# Nanobody substitutions against a DUF5678 protein

The target is a DUF5678 domain-containing protein from Planctomycetota, or possibly one domain of it.

Target sequence: MNMQEFLKNRQQFCPDELAKYAGKFVAWSPDGSRILASDDDEFRLDATIKASGHDPADVLVSFVPYPDEVILGGGGIVE

Starting nanobody, numbered sequentially along the chain: QVQLVESGGGLVQAGGSLRLSCAASGRTRSIIAMAWFRQAPGKEREFVAAVILDVLTYYADSVKGRFTISRDNAKNTVFLQMNSLKPEDTAVYYCAAGRTFYLSPSRSYYAYWGQGTQVTVSS

Co-folded model of the target and the binder:
């Protein structure tokens, strides 16, 4: 897995689309370009990842904060 | 569950170097960011450095050029190389881990914390 390519693609993910997942955990495709699954319970998400044909151990999962909790500088560090 | 364990602290003379390590165990695939914070006696815990995945790094102004954060390729260990140490760097150093791509120097963005390791810099 190329983490530089993953982060590049993740940072290009449409912010309005990502905001639909606010308050949830999301599972990312290996290249960081697509959301494979979401759930408000991180542990329940593993079952969904398995059902989609992926090994949960190989899938990056992140939490999507609400927009008012983040002062954006391109999806990285918030000042 | 994620557990973080720091090591590498100690006593060092001003101008010296230390390398801190933080080993993560448990459900580590949801760790997007790892960070170091520090707390001197009687002060608030303050941000030192962070790394997102093993790619994007960010430093507090007070440590830029002296400290380097890095993360193991396996993504289970983060390091803080501290060079040109000053007495003002004396603190308990805490490892922290976050689950979001959006980070703040605020402690509230980090879900997991270690117990801390003491760094003492003598003049």
């Amino acid at each position: 897995m190329n983490m530089q390519e993953f982060l590049k693609n993740r940072q290009q993910f449409c912010p309005d689309e990502l905001a639909k997942y606010a308050g949830k955990f999301v599972a990312w495709s290996p290249d960081g370009s697509r959301i494979l699954a979401s759930d408000d319970d991180e542990f329940r998400l593993d079952a969904t990842i398995k059902a989609s044909g992926h090994d949960p151990a190989d899938v990056l999962v992140s939490f999507v904060p609400y927009p008012d909790e983040v002062i954006l500088g391109g999806g990285g560090i918030v000042e | 569950q994620v557990q973080l364990v720091e090591s590498g602290g100690g006593l060092v003379q001003a101008g010296g170097s230390l390398r801190l390590s933080c080993a993560a165990s448990g459900r580590t695939r949801s760790i997007i960011a790892m960070a170091w914070f520090r707390q001197a006696p009687g002060k608030e815990r303050e941000f030192v450095a962070a790394v997102i995945l093993d790619v994007l790094t960010y430093y507090a102004d007070s440590v830029k050029g002296r400290f380097t954060i890095s993360r193991d390729n396996a993504k289970n260990t983060v390091f803080l190389q501290m060079n040109s140490l000053k007495p003002e760097d004396t603190a308990v150093y805490y490892c922290a881990a976050g689950r979001t791509f959006y980070l703040s120097p605020s402690r509230s963005y980090y879900a997991y914390w270690g117990q801390g390791t003491q760094v003492t810099v003598s003049s």

All structures and outcomes here are a model's predictions, not laboratory measurements.

## The acidic helix and the target's tail

Trial 1 makes R27M/R29K/S30L/D54F in the starting nanobody, our initial reference. In CDR1, Arg27 forms salt bridges with target Glu42 and Asp46, Arg29 pairs with Asp46, and Ser30 rests on target Val61; CDR2's Asp54 grazes target Met3. The set is predicted to destabilize the complex and is dropped. No reliable pose emerges. Disturbed charge pairing is plausible, but no single substitution can be blamed.

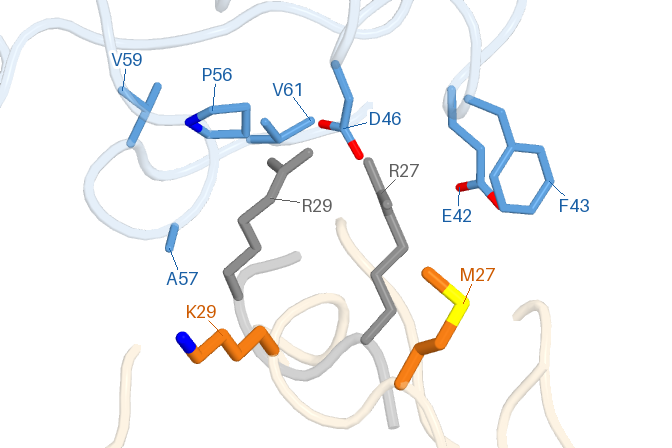
R27M and R29K near target Glu42, Asp46 and Val61, with old side chains gray, new ones orange and target residues blue. Only one of the repeated predictions is pictured each time, with dashes for its possible hydrogen bonds; the text follows the consensus of the predictions, so the two can differ.

Trial 2, Y58W, enlarges a CDR2 tyrosine with no lasting target contact. Predicted stability hardly moves, so the reference stands. The tryptophan reaches target Gly76, but leaning on a probably flexible tail seems to add little.

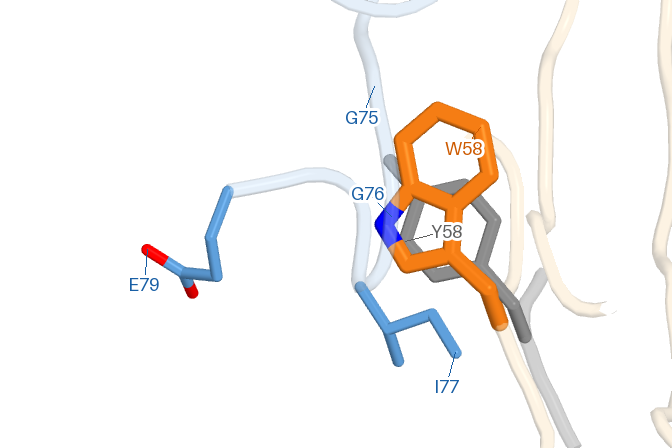
Y58W beside target Gly75, Gly76 and Ile77.

Trial 3 is S104E, at a CDR3 serine that also lacks a steady partner. The result is a predicted loss, and the serine stays. The pose becomes uncertain, perhaps because the new carboxylate would lie near the target's terminal Glu79.

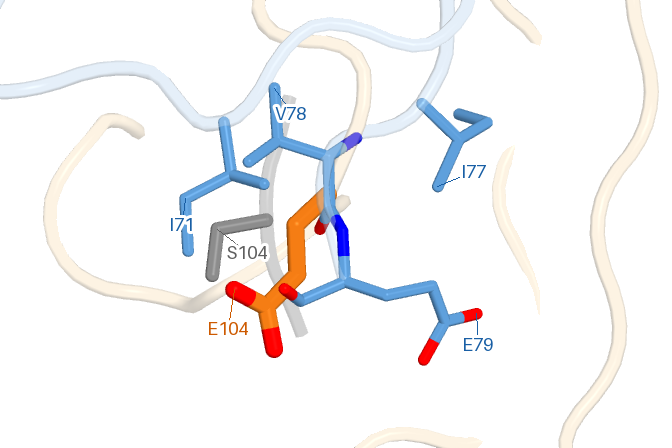
S104E laid onto the reference pose, near target Ile77, Val78 and Glu79.

Trial 4, Y102I, replaces a CDR3 ring lying against target Pro65, Val70 and Gly75. It is predicted to stabilize the complex and becomes the reference. The isoleucine only brushes target Pro65, Val78 and Glu79, while binder Ile32 picks up target Leu60. The smaller side chain may let the nanobody settle closer to the target's strand.

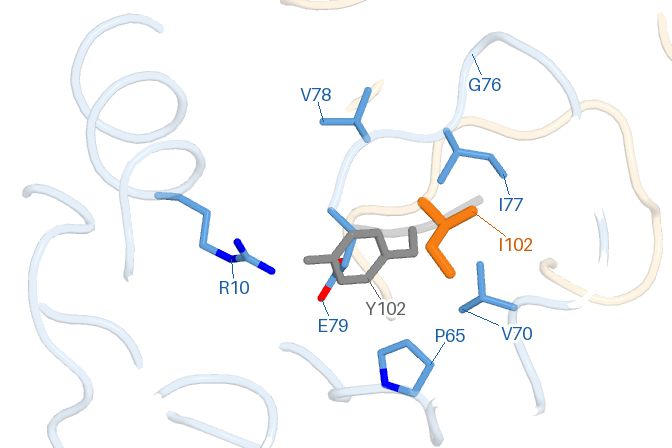
Y102I among target Pro65, Val70, Val78 and Glu79.

## Along the target's strand

In trial 5, T100R alters a CDR3 threonine nestled against target Phe63 and Pro65. A large predicted loss follows, and Thr100 is kept. The model cannot place the variant with confidence; a long, charged side chain probably fits poorly on this nonpolar patch.

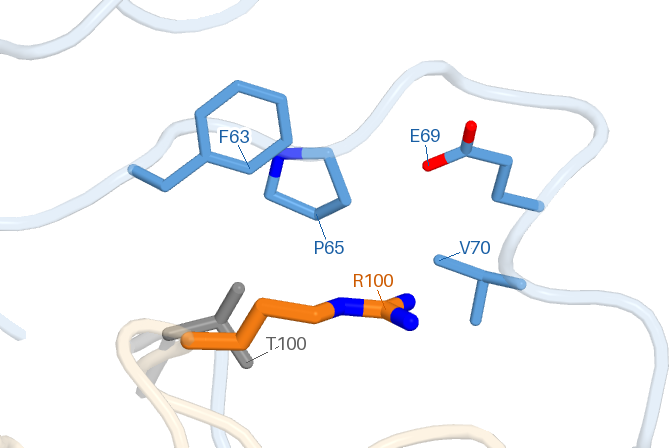
T100R laid onto the reference pose, near target Phe63 and Pro65.

Trial 6 tests R29V. Binder Arg29 pairs with target Asp46 while lying along Val59 and Val61. The substitution is predicted to destabilize the complex severely and is discarded. No dependable pose remains. Valine is suitably nonpolar for those valines, but presumably lacks the reach and charge that Asp46 calls for.

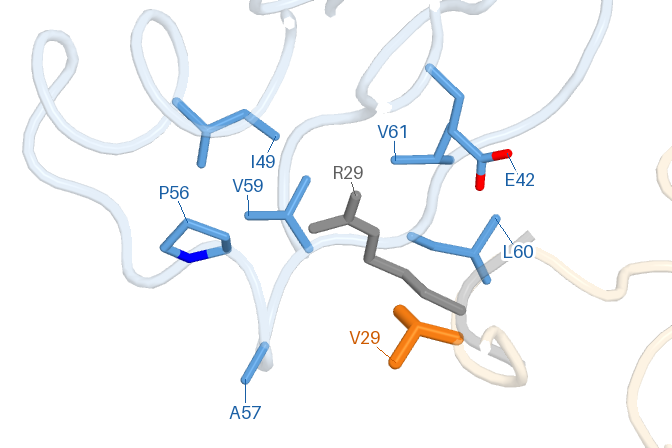
R29V laid onto the reference pose, near target Val59, Leu60 and Val61.

Trial 7, R99L, changes a CDR3 arginine that packs against target Phe25 and makes a main-chain hydrogen bond with Phe63. The prediction is essentially unchanged, as is the reference. Leucine preserves both contacts, suggesting that the charge matters little here.

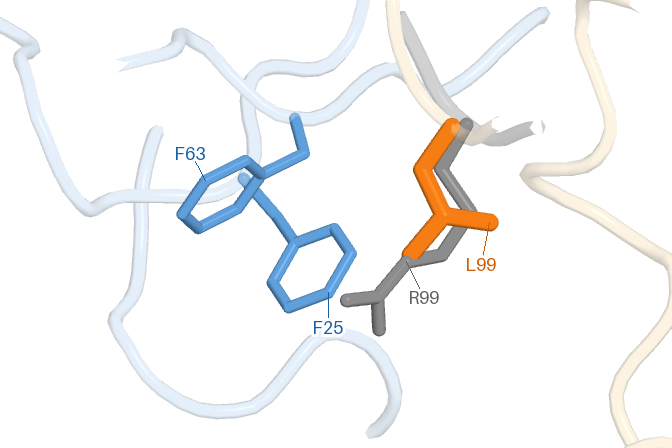
R99L beside target Phe25 and Phe63.

Trial 8 combines L56P/L103F. CDR2's Leu56 touches target Leu7, and CDR3's Leu103 bonds through its backbone to target Gly76 and Ile77. Together they bring a large predicted loss and are not retained. The binding mode is unresolved. Proline could distort CDR2, or phenylalanine could crowd the target's tail.

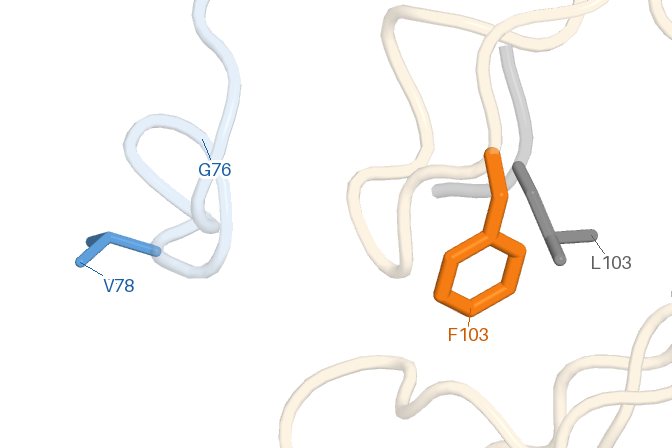
L103F near target Gly76 and Val78.

Trial 9 is I102V/Y109R, both in CDR3. Ile102 lightly touches target Pro65, Val78 and Glu79, and Tyr109 skims target Glu69 and Val70. This pair is predicted to destabilize the complex greatly, so the reference holds. No credible pose results, and such faint original contacts do not explain why.

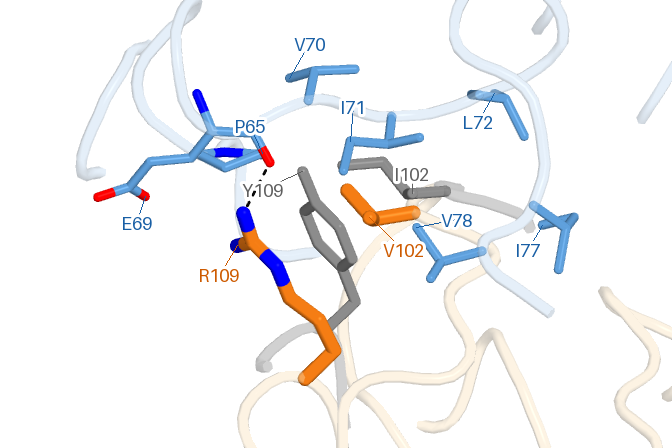
I102V and Y109R near target Pro65, Glu69, Val70 and Val78.

Trial 10, R29Y, puts a ring in place of the binder arginine that spans target Asp46, Val59 and Val61. The predicted loss is large, and Arg29 stays. Again the pose is uncertain. With both a small and a large neutral side chain faring badly, the salt bridge looks like the missing ingredient.

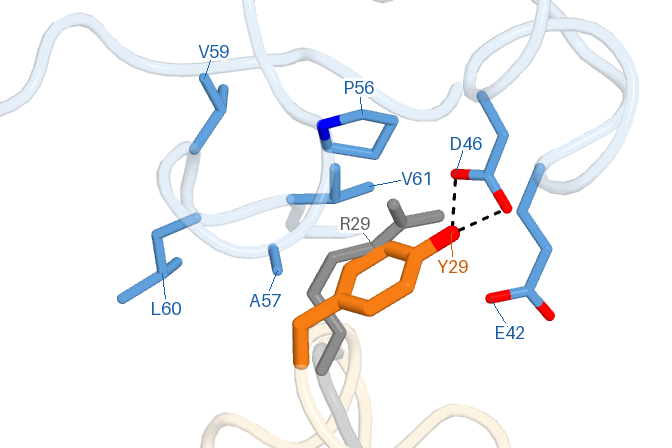
R29Y near target Asp46, Val59 and Val61.

## The tail, the N-terminal helix and the strand between

Trial 11 makes L103K, where the binder's backbone bonds to target Gly76 and Ile77. There is no appreciable predicted change, and leucine is kept. Lysine only grazes those residues. Binder Arg99 gains a salt bridge to target Glu42 and Leu53 reaches target Leu7, while binder Arg29 and Ile52 lose their packing on target Val61 and Leu7, respectively. These shifts may simply cancel.

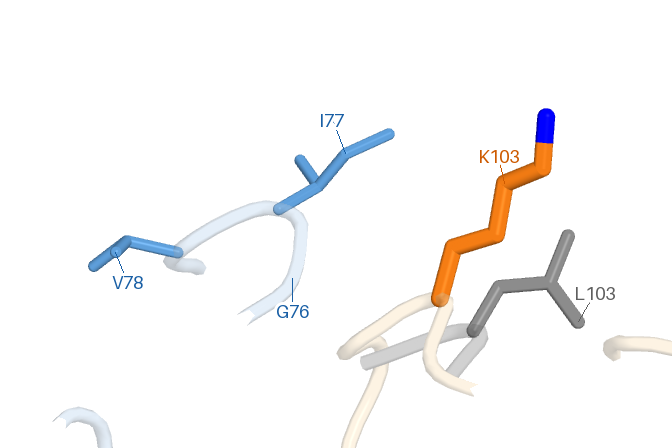
L103K beside target Gly76, Ile77 and Val78.

Trial 12 introduces I52M/L56G/T100M/Y109F. Binder Ile52 and Leu56 both contact target Leu7, Thr100 sits on target Phe63 and Pro65, and Tyr109 brushes target Glu69 and Val70. The combination is predicted to destabilize the complex sharply and is set aside. With no trustworthy pose, both the loss of Leu56's packing and extra length at position 100 remain suspects.

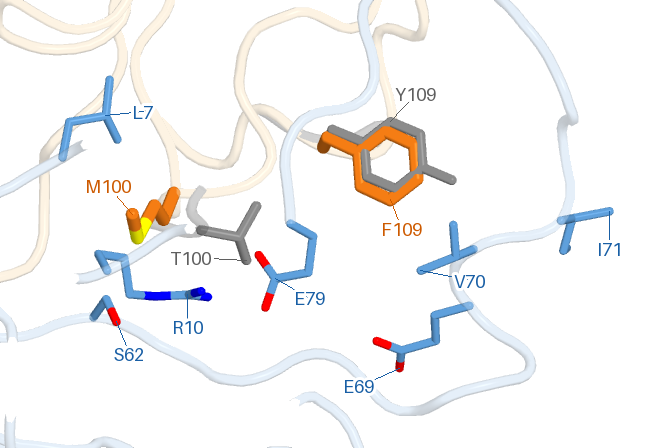
T100M and Y109F laid onto the reference pose, with target Ser62, Glu69 and Val70.

Trial 13 pairs S30Y/I52L. Binder Ser30 hydrogen-bonds to target Glu42 and touches Val61, while binder Ile52 meets target Leu7. This is a predicted gain, and both substitutions enter the reference. Tyr30 covers target Phe25, Glu42 and Val61 and bonds to Glu42's backbone; Leu52 touches target Leu7 and Val78. Binder Leu53 also reaches Leu7, and Arg29 trades packing on Val61 for a main-chain hydrogen bond. Broader nonpolar contact may help, though the credit cannot be divided.

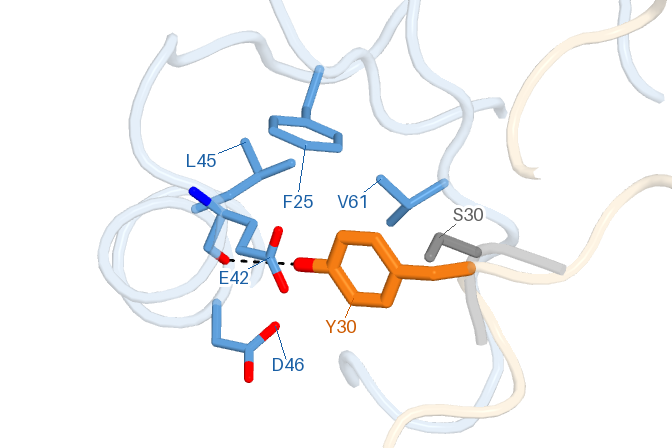
S30Y against target Phe25, Glu42 and Val61.

Trial 14 reworks CDR3 with R99N/S106R/R107E/Y109E. Arg99 contacts target Phe25 and Phe63, Ser106 grazes target Gly73, Arg107 has no steady partner, and Tyr109 bonds to the backbone of target Glu69 and Gly73. The set is predicted to stabilize the complex and is carried forward whole. Asn99 keeps the packing and main-chain bond with Phe63, but the other new residues make no lasting contact, and binder Arg27 and Tyr30 lose their bonds to target Glu42's backbone. The contacts do not account for this gain.

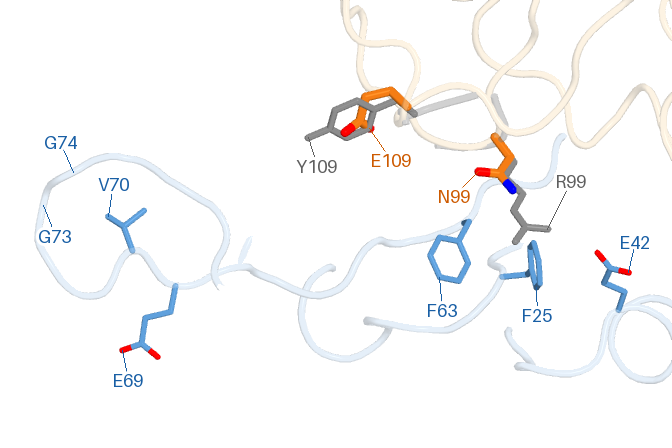
R99N and Y109E with target Phe25, Phe63, Glu69 and Gly73.

Trial 15 makes R29Q/Y30I/I31V/F101L. In CDR1, Arg29 engages target Asp46, Pro56 and Val61, Tyr30 covers target Phe25, Glu42 and Val61, and Ile31 skims target Leu60. CDR3's Phe101 sits among target Phe6, Leu7, Arg10, Trp28 and Ser62. The outcome is a large predicted loss, leaving the reference in place. Gln29 and Ile30 hold only Val61, Val31 loses touch, and Leu101 retains just Arg10 and Ser62. The missing salt bridge and the underfilled aromatic pocket are both likely contributors.

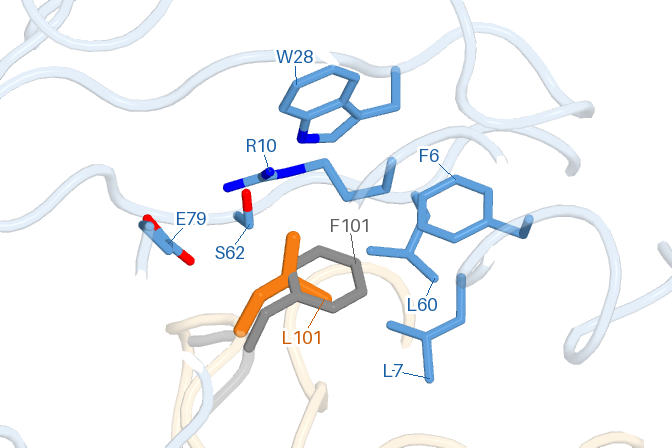
F101L among target Phe6, Leu7, Arg10, Trp28 and Ser62.

Trial 16 is R29I/L52R/D54H/F101S. Binder Arg29 and Phe101 have the partners just described, while Leu52 and Asp54 touch target Leu7 and Met3, respectively. These substitutions are predicted to destabilize the complex heavily, and none is kept. No convincing pose survives. Losing the salt bridge, emptying the pocket or putting a charge against Leu7 could each be responsible.

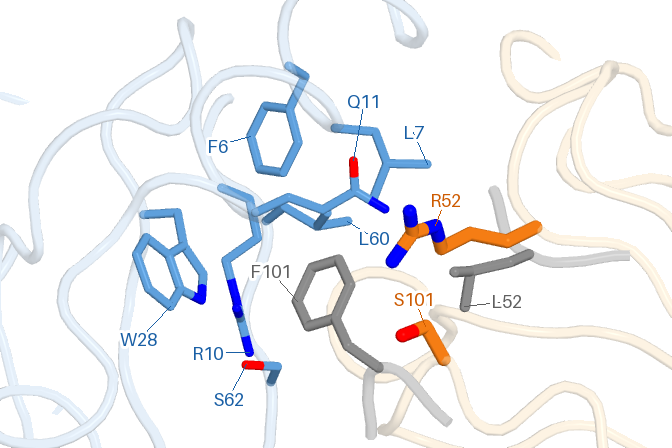
F101S and L52R laid onto the reference pose, near target Phe6, Leu7, Arg10 and Trp28.

Trial 17, L53Y, changes a CDR2 leucine seated on target Met3 and Leu7. On its own it produces a large predicted loss, so Leu53 remains. The pose is no longer well defined, probably because a rigid, hydroxyl-tipped ring cannot fit against this helix as leucine does.

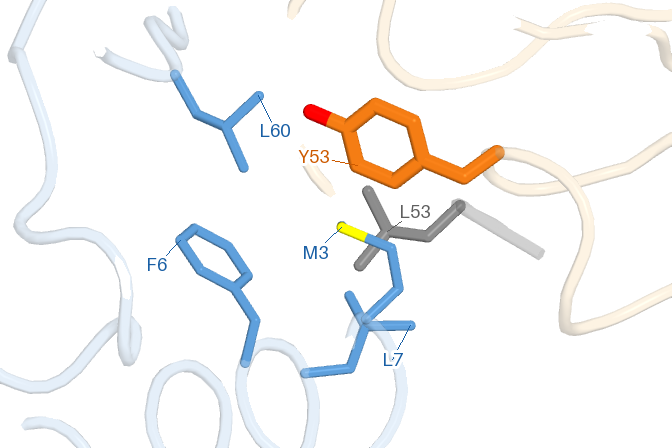
L53Y near target Met3, Phe6 and Leu7.

## CDR1 beside Glu42

Trial 18, Y30S, restores serine where the binder's tyrosine covers target Phe25, Glu42 and Val61. Predicted stability is about level, and the reference keeps Tyr30. Serine hydrogen-bonds to Glu42, and binder Arg27 regains its bond to that residue's backbone. Polar contacts apparently compensate for the ring, a caution against crediting tyrosine alone for trial 13.

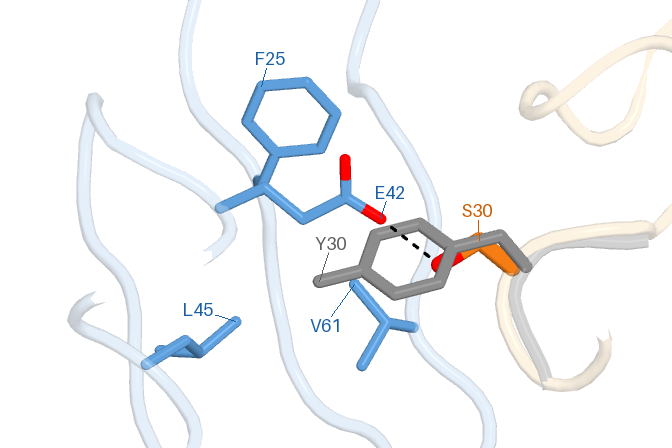
Y30S beside target Phe25, Glu42 and Val61.

Trial 19, R27G, removes a binder side chain that packs against target Glu42 and forms a salt bridge with it. The substitution is predicted to stabilize the complex and is adopted. Glycine makes no steady contact, but binder Tyr30 now hydrogen-bonds to Glu42 and Asn99 reaches target Phe25, while Arg29 gives up packing on target Pro56. Glycine may free CDR1 to seat better, outweighing the lost charge pair.

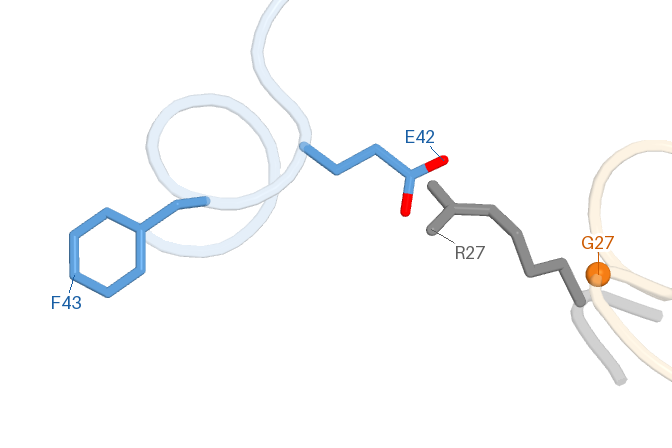
R27G near target Glu42 and Phe43.

## What the target wants

The best design overall carries R27G/S30Y/I52L/R99N/Y102I/S106R/R107E/Y109E. It shows a large predicted gain over the start, with a confidently modelled interface.

Final sequence: QVQLVESGGGLVQAGGSLRLSCAASGGTRYIIAMAWFRQAPGKEREFVAAVLLDVLTYYADSVKGRFTISRDNAKNTVFLQMNSLKPEDTAVYYCAAGNTFILSPRESEYAYWGQGTQVTVSS

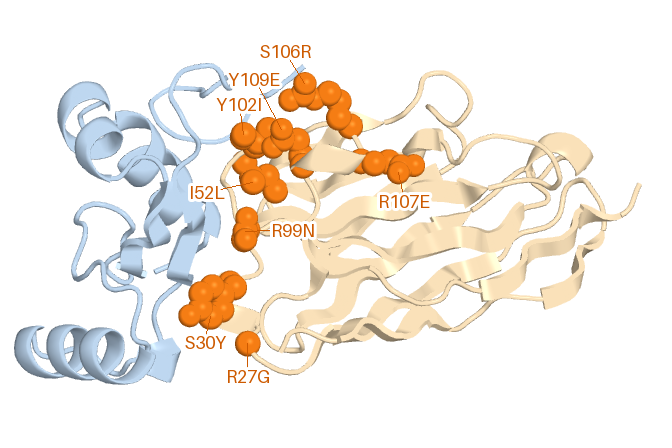
The whole final complex, with the target pale blue, the binder pale orange and side chains that differ from the start as orange spheres.

The predictions favor arginine at binder position 29, pairing with target Asp46 and bonding to the backbone of Pro56 and Val61. They favor compact Thr100 on target Phe63 and Pro65, and aliphatic residues at binder positions 52, 53, 55 and 56 against the helix bearing Met3 and Leu7. Phe101 fills the pocket lined by target Phe6, Arg10 and Trp28, although it is never varied alone.

Elsewhere there is more latitude. Binder position 99 bonds to target Phe63 through its backbone and accepts quite different side chains, while position 30 takes tyrosine or serine. Isoleucine is preferred to tyrosine at 102, and glycine to arginine at 27, so extra contacts and salt bridges are not automatically useful.

The predictions argue against neutral replacements for binder Arg29, arginine at 100, tyrosine at 53 and glutamate at 104. Binder Glu109 ends up close to the like-charged target Glu69, so its presence in a favorable set is no reason to think this target wants an acid there.